Student: The target is signal peptidase I from Flavobacterium: MNSKKITPFIIALLAITNLSCQKEVKAFKNSSIANEPTLKLNSTVFISESKVPVQNDFISYNYESEIFGKETRIHRLVAKENDVLEIKNGIVYVNKKDIDQGKNFVHFYKLPKYHYLDIKQKENIIDQFYAVPVGKDSVNALLPDLVAEKYNLKSKRQIKKQGIADIYIKKLYHKDWNEDNFGPLTIPKGKIFIIGDNRHNSEDSRYIGLIDFTQIIGTVVENQ

The starting minibinder is: MSEERTREFRTLRVGDDSLPFFVVRTGDRVRVVGLDPERYAEAIAEALDIDVDDIEFINRRQP

In silico complex, binder last:
């Protein structure tokens, strides 16, 4: 709680009562692009350990992998126990409701290299938004969807077709699913499905499986 | 005794290309983790000043 039970002269300590609220929120540096554009690389993310997360909240959770060891990851919680999750042509549906509406994500877009370089400069696309050559004159580049829309690139979004199995997803879920066409999956008791806003560069439940609710550390309440 | 592990997020430029990757060091192991890092294996090895044969390239999405 707080220390506001101190004497009236320490009314200047009323400003200190606001500090006890800050102690319930912990700051972490976001060192990943998995949630771009919503959570910026190198931004500070503020996490409440007391707020129970609801659908669409970003959560921090404990995770361990052979490559990175023990770590804290951050992803958006989109589905929980008894929800039915499905991704159709890159759009996330939970219980048949489009939950992506009104949000800005990142996808791969295929475009001429000269056009990409112009967009990168004009829109200040950071170098960590990965771009790779396709043939001699084109790139496959990660772009925020709103940027791509501004430059009339919506039809150039690289969406994997239904039925083209991702090797890792098929090994994990035993279905011919991919990152853009996934499910339907009913979430079991005690589990959650998390996904990054960088839809084409996020190692989330599509690739690592469901997260146990007990792995949750806290809920993101602010980012700077 | 647990192995000391470090990780660093790097961005390498090769011409007009940008290559974001993690460098994960565990003991003598050096792993480069990112989208298709082998595409630029020699450039990455040069940037890290490490023999390319001493680097493990791991194709993974961002954590």
């Amino acid at each position: 709680m707080n220390s506001k039970k101190i004497t009236p002269f320490i009314i200047a300590l009323l400003a200190i009562t606001n500090l006890s609220c800050q102690k319930e929120v912990k700051a972490f540096k976001n060192s990943s692009i998995a949630n771009e554009p919503t959570l910026k690389l190198n931004s500070t993310v503020f996490i409440s350990e007391s707020k129970v997360p609801v659908q669409n909240d970003f959560i921090s959770y404990n995770y361990e992998s052979e490559i990175f060891g023990k770590e804290t990851r951050i992803h958006r919680l989109v589905a929980k126990e008894n929800d039915v999750l499905e991704i159709k042509n890159g759009i996330v549906y939970v219980n048949k409701k489009d939950i992506d509406q009104g949000k800005n994500f990142v996808h791969f877009y295929k475009l001429p290299k000269y056009h990409y370089l112009d967009i990168k400069q004009k829109e200040n696309i950071i170098d960590q938004f990965y771009a790779v050559p396709v043939g001699k004159d084109s790139v496959n580049a990660l772009l925020p969807d709103l940027v791509a829309e501004k430059y009339n690139l919506k039809s150039k979004r690289q969406i994997k077709k239904q039925g083209i199995a991702d090797i890792y997803i098929k090994k994990l879920y035993h279905k011919d699913w991919n990152e853009d066409n996934f499910g339907p999956l009913t979430i079991p008791k005690g589990k959650i499905f998390i996904i990054g806003d960088n839809r084409h560069n996020s190692e989330d439940s599509r690739y690592i499986g469901l997260i146990d609710f007990t792995q949750i550390i806290g809920t993101v309440v602010e980012n700077q | 005794m647990s192995e000391e592990r470090t990780r660093e997020f790097r961005t390498l430029r090769v011409g007009d290309d940008s290559l974001p990757f993690f460098v994960v060091r565990t003991g003598d192991r050096v792993r480069v983790v990112g989208l298709d890092p082998e595409r630029y294996a020699e450039a990455i090895a040069e940037a890290l000043d490490i023999d390319v044969d001493d680097i493990e390239f791991i194709n993974r999405r961002q954590p």

Tutor: All structures and outcomes here are computed rather than measured, so they may be mistaken.

Student: What does Arg61Asp do?

Tutor: It ranks worse. Arg61, in a binder loop, lies against the target's Asn201, Ser202, Glu203 and Tyr207 and forms a salt bridge with Glu179. With aspartate the binder sits differently, trading those contacts for a backbone hydrogen bond to target Lys171. A short acid probably suits these acidic neighbours poorly.

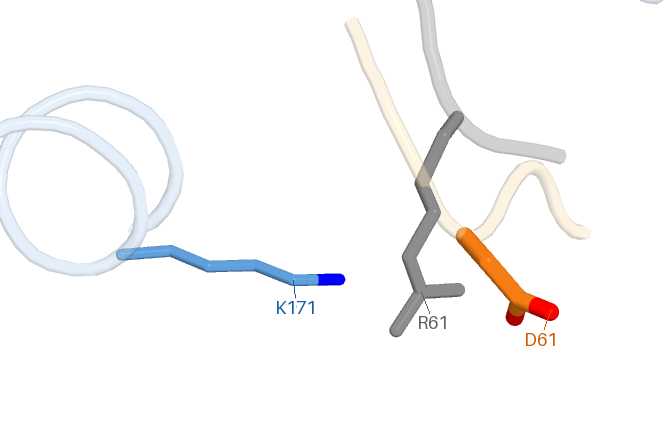
Arg61Asp by target Lys171, with the old binder laid onto the new pose, the old side chain gray, the new orange and the target blue. Each close-up shows one of several predicted models, with close polar atoms joined by dashes; only those that persist from model to model count as bonds in the text.

Student: And Arg61Met?

Tutor: That ranks far better and becomes the parent. Methionine gives up the salt bridge but keeps the packing, adds target His200 and removes a positive charge near target Lys160. I infer that this patch prefers an uncharged side chain that packs well.

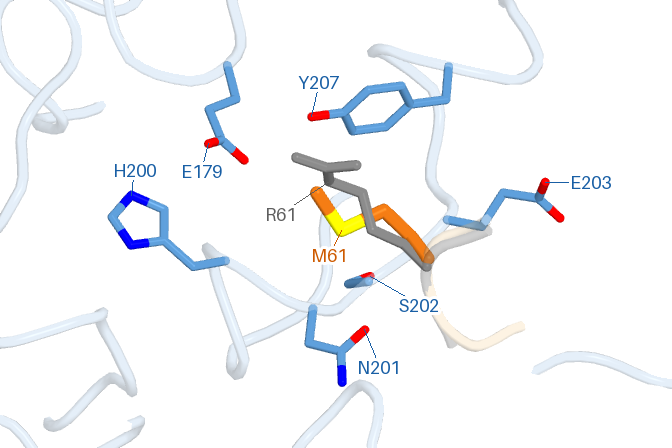
Arg61Met with target Glu179, His200, Asn201, Glu203 and Tyr207.

Student: How does Ser18Lys + Pro20Phe fare?

Tutor: It ranks worse. In the binder's second strand, lysine gains a salt bridge to target Asp127 but loses serine's hydrogen bonds to Lys120, Asp127 and the Ala131 backbone. Phenylalanine exchanges proline's contact with target Tyr130 for Phe129. Either mutation could be responsible.

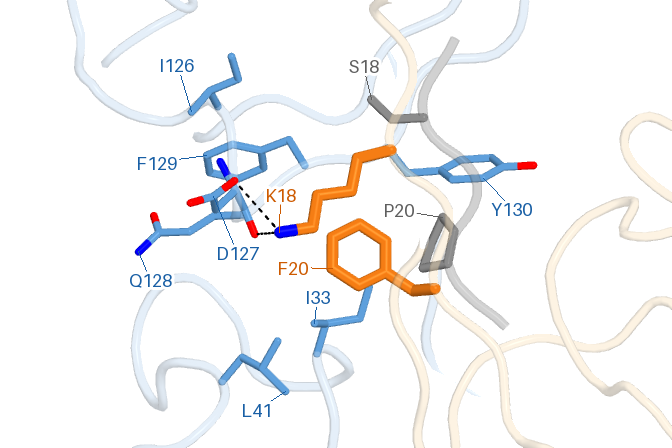
Ser18Lys + Pro20Phe with target Ile33, Asp127, Gln128, Phe129 and Tyr130.

Student: What about Arg13Tyr?

Tutor: This ranks worse than the parent. Arg13, on the binder's first strand, makes a salt bridge with target Asp127. Tyrosine touches and hydrogen-bonds to the same residue, but apparently that cannot replace the charge pairing.

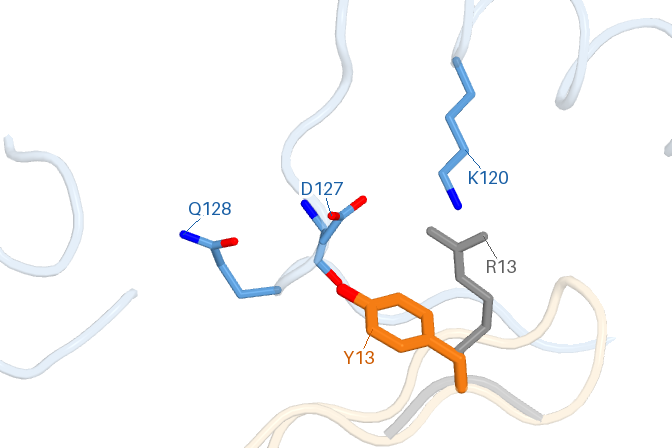
Arg13Tyr with target Lys120, Asp127 and Gln128.

Student: What happens with Arg7Glu?

Tutor: The ranking is about the same. This first-strand position loses its hydrogen bonds to the target backbone, and its salt bridge with target Glu71 gives way to neighbouring like charges. It still rests on target Phe68, which may matter more. The parent keeps arginine.

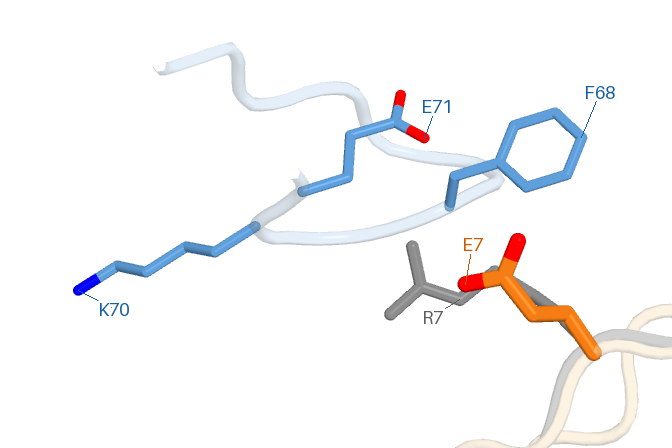
Arg7Glu with target Phe68, Lys70 and Glu71.

Student: And Asn59Ser?

Tutor: It ranks far worse. Neither residue holds a steady target contact from this spot in the fourth strand, yet the binder shifts, and its Ser18 loses the backbone bond to target Ala131. The local contacts don't explain why.

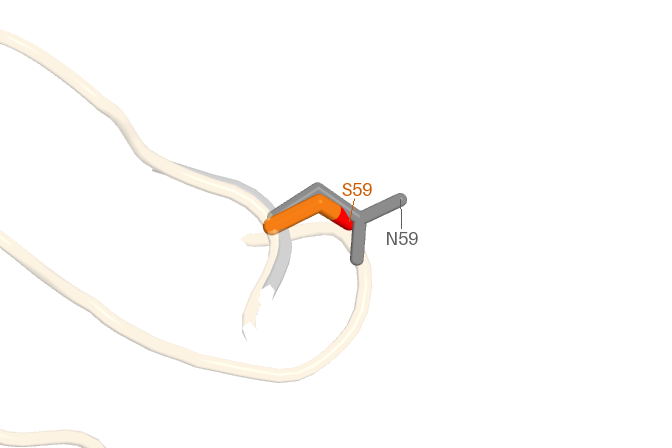
Asn59Ser, with the old binder laid onto the new pose and no target residue near enough to draw.

Student: How does the round with Leu35Val + Arg39Tyr go?

Tutor: The pair ranks far worse. The binder's loop residue Leu35 nestles against target Phe108, Tyr130 and Asn201, with a backbone hydrogen bond to Tyr130. Valine keeps only the Tyr130 packing. In the binder's helix, Arg39 touches target Val132, whereas tyrosine just grazes Pro133. Valine's shorter reach is a plausible cause, though it isn't tested alone.

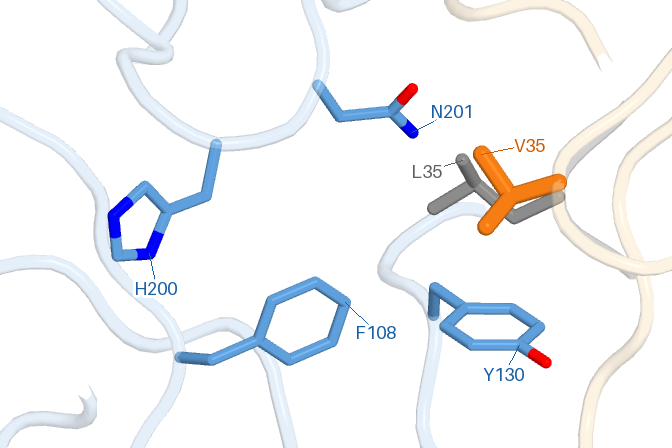
Leu35Val with target Phe108, Tyr130, His200 and Asn201.

Student: What about Ser18Asp + Leu35His?

Tutor: That also ranks far worse. Aspartate pairs with target Lys120 but brings negative charge beside Asp127 and loses the Ala131 backbone bond. Histidine engages target Tyr130 while letting go of Phe108 and Asn201. Repulsion and lost packing may both contribute.

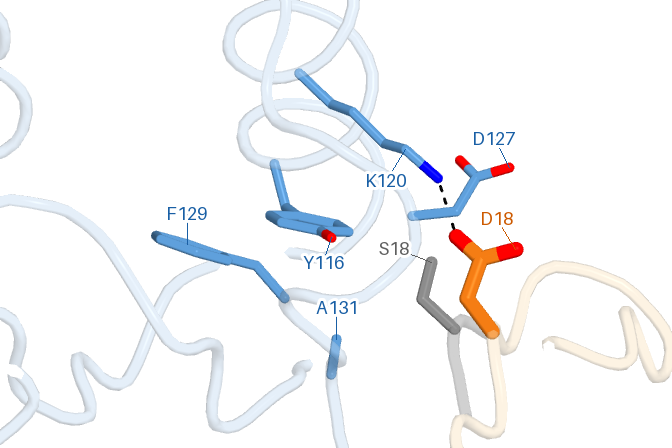
Ser18Asp with target Lys120, Asp127 and Ala131.

Student: And Arg39Phe + Met61Pro?

Tutor: Together they rank better, and both carry forward in the new parent. Phenylalanine loses arginine's contact with target Val132 and finds no lasting replacement. Proline keeps methionine's packing except on target His200, and the binder's Arg60 gains a hydrogen bond to the backbone of target Tyr207. Proline might stiffen the loop usefully, but the two effects can't be separated.

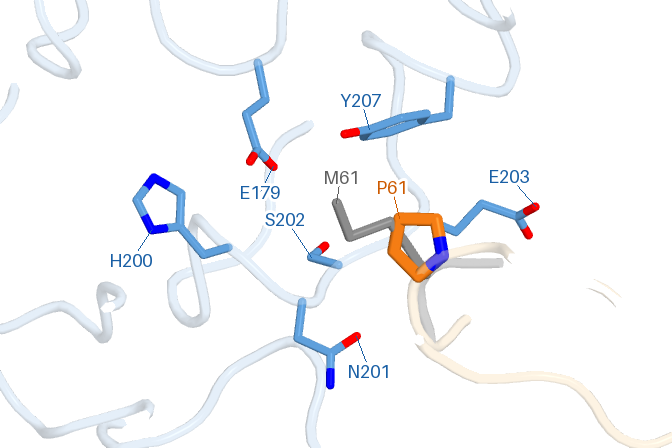
Met61Pro with target His200, Asn201, Ser202, Glu203 and Tyr207.

Student: What does Gln62Ile do?

Tutor: It ranks worse. Isoleucine preserves this loop position's packing on target Ile33 and Asn201 and its backbone bonds to Asn201 and Glu203. Farther off, binder Ser18 loses a hydrogen bond and Thr11 gains one, so the contacts offer no clear explanation.

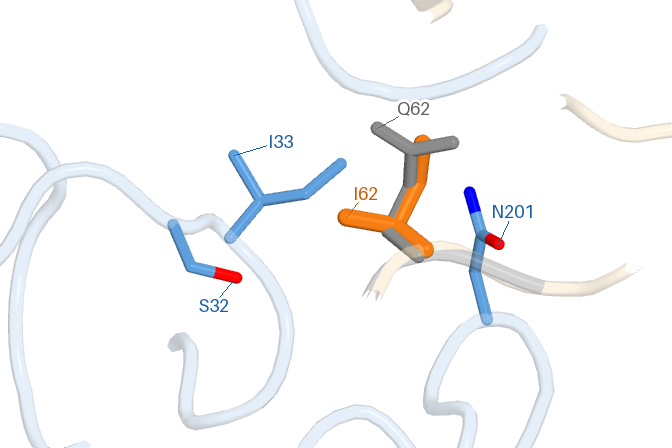
Gln62Ile with target Ser32, Ile33 and Asn201.

Student: How about Pro63Leu?

Tutor: Leucine there ranks far worse. The binder's terminal proline sits against target Phe68 and Arg73, and its backbone hydrogen-bonds to Ser32. The variant can't be placed reliably on the target, so its contacts are unknown. Proline's compact ring may be what fits here.

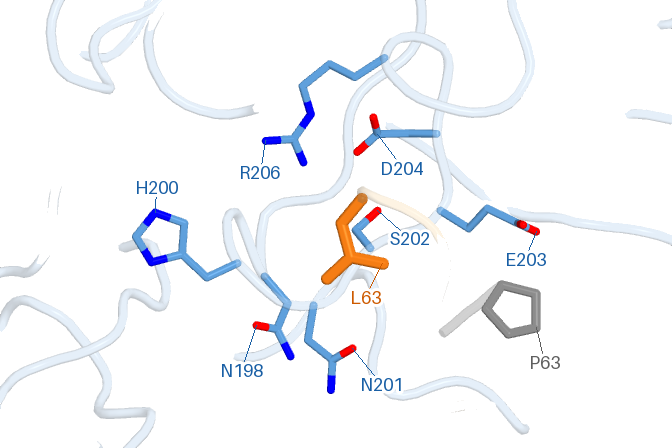
Pro63Leu laid onto the parent's pose, near target Asn201, Ser202, Glu203 and Arg206.

Student: What comes of Arg7Val + Gln62Phe?

Tutor: The result ranks worse. Valine still touches target Phe68 but cannot make arginine's hydrogen bonds to the backbone of Phe68 and Lys70. Phenylalanine retains glutamine's contacts. Since Arg7Glu is tolerated in an earlier parent and Gln62Ile ranks worse, I suspect position 62, without proof.

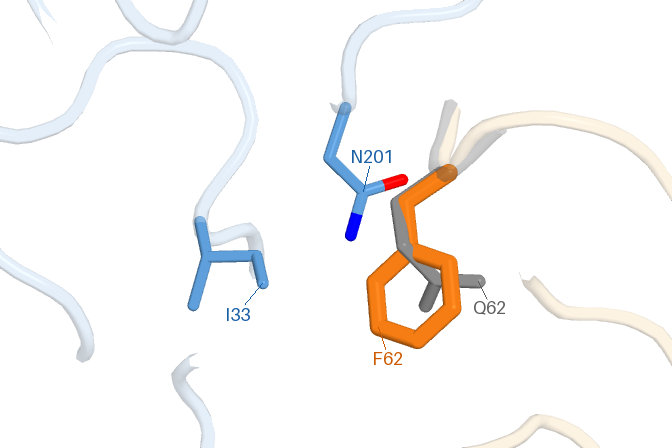
Gln62Phe with target Ile33 and Asn201.

Student: And Arg31Asp + Val33Tyr?

Tutor: This third-strand pair ranks far worse. Tyrosine keeps valine's contact with target Phe68 and reaches Ile67 and Glu203 too. However, binder positions 31 and 29 both lose their salt bridges to target Glu66. That loss may outweigh the added contacts, or the larger ring may fit poorly.

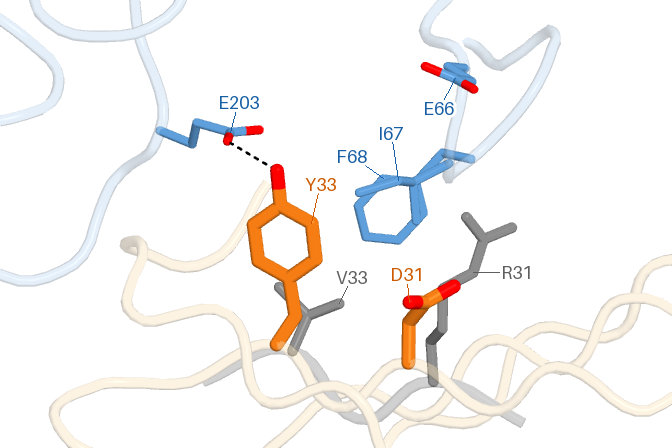
Arg31Asp + Val33Tyr with target Glu66, Ile67, Phe68 and Glu203.

Student: Where does Leu35Met + Pro63Tyr land?

Tutor: Against the parent, it ranks far worse. The binder shifts, and methionine holds none of leucine's contacts. Tyrosine touches target Phe68 and Glu203 but lacks proline's links to Ser32 and Arg73. Both positions also feature in earlier setbacks, so either could matter.

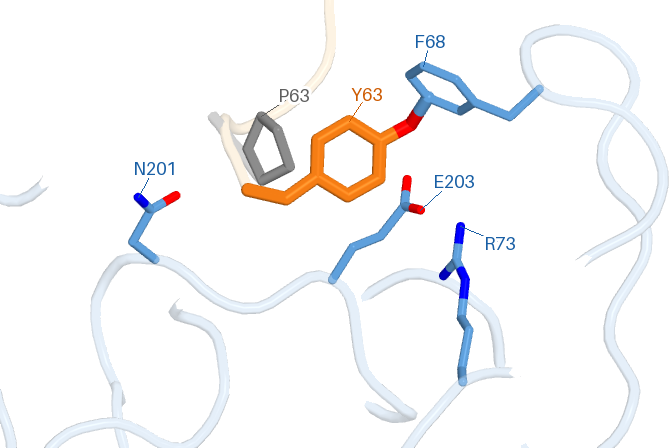
Pro63Tyr with target Phe68, Arg73, Asn201 and Glu203, the old binder laid onto the new pose.

Student: What about Pro20Ala + Arg60Val?

Tutor: It ranks far worse. The smaller alanine keeps target Gln128 but no longer reaches Ile33 or Tyr130. In the fourth strand, valine touches target Tyr168, replacing arginine's salt bridge to Glu203 and hydrogen bond to the Tyr207 backbone. Either loss could account for the drop.

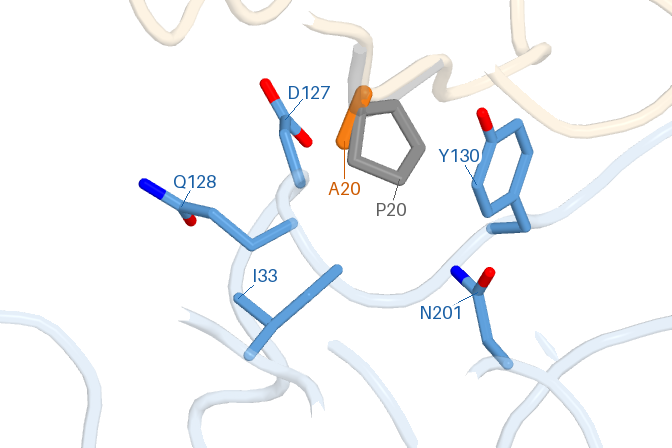
Pro20Ala with target Ile33, Gln128 and Tyr130.

Student: Which design is best overall?

Tutor: The one carrying Arg39Phe + Arg61Pro relative to the start. It ranks far better than the starting binder, and its interface is predicted with confidence: MSEERTREFRTLRVGDDSLPFFVVRTGDRVRVVGLDPEFYAEAIAEALDIDVDDIEFINRPQP

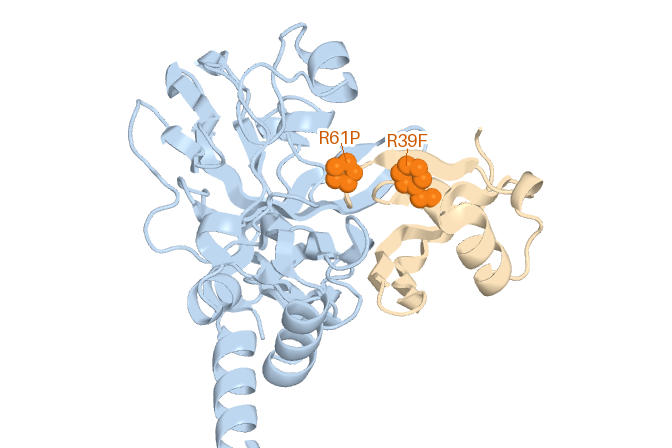
The final complex, with the target pale blue, the binder pale orange and Arg39Phe + Arg61Pro as orange spheres.

Student: So what does this target want from a binder?

Tutor: The predictions most clearly favor an uncharged residue at binder position 61, packed against target Asn201 to Glu203 and Tyr207: methionine, or proline alongside Phe39. Around it, they favor keeping Asn59, Gln62 and Pro63. Binder Arg13 is preferred opposite target Asp127, while Phe22, Val24 and Val33 form a nonpolar surface for target Phe68.

Paired mutations give less certain support for binder Leu35 and Pro20 against target Tyr130, a small hydrogen-bonding serine at 18, and arginines at 31 and 60 facing target Glu66 and Glu203.

The predictions argue against an acid at binder position 61, and probably at 18 and 31, though position 7 tolerates one. They also discourage bulky hydrophobic replacements at 62 and 63, and assuming that a residue without steady target contacts is free to change.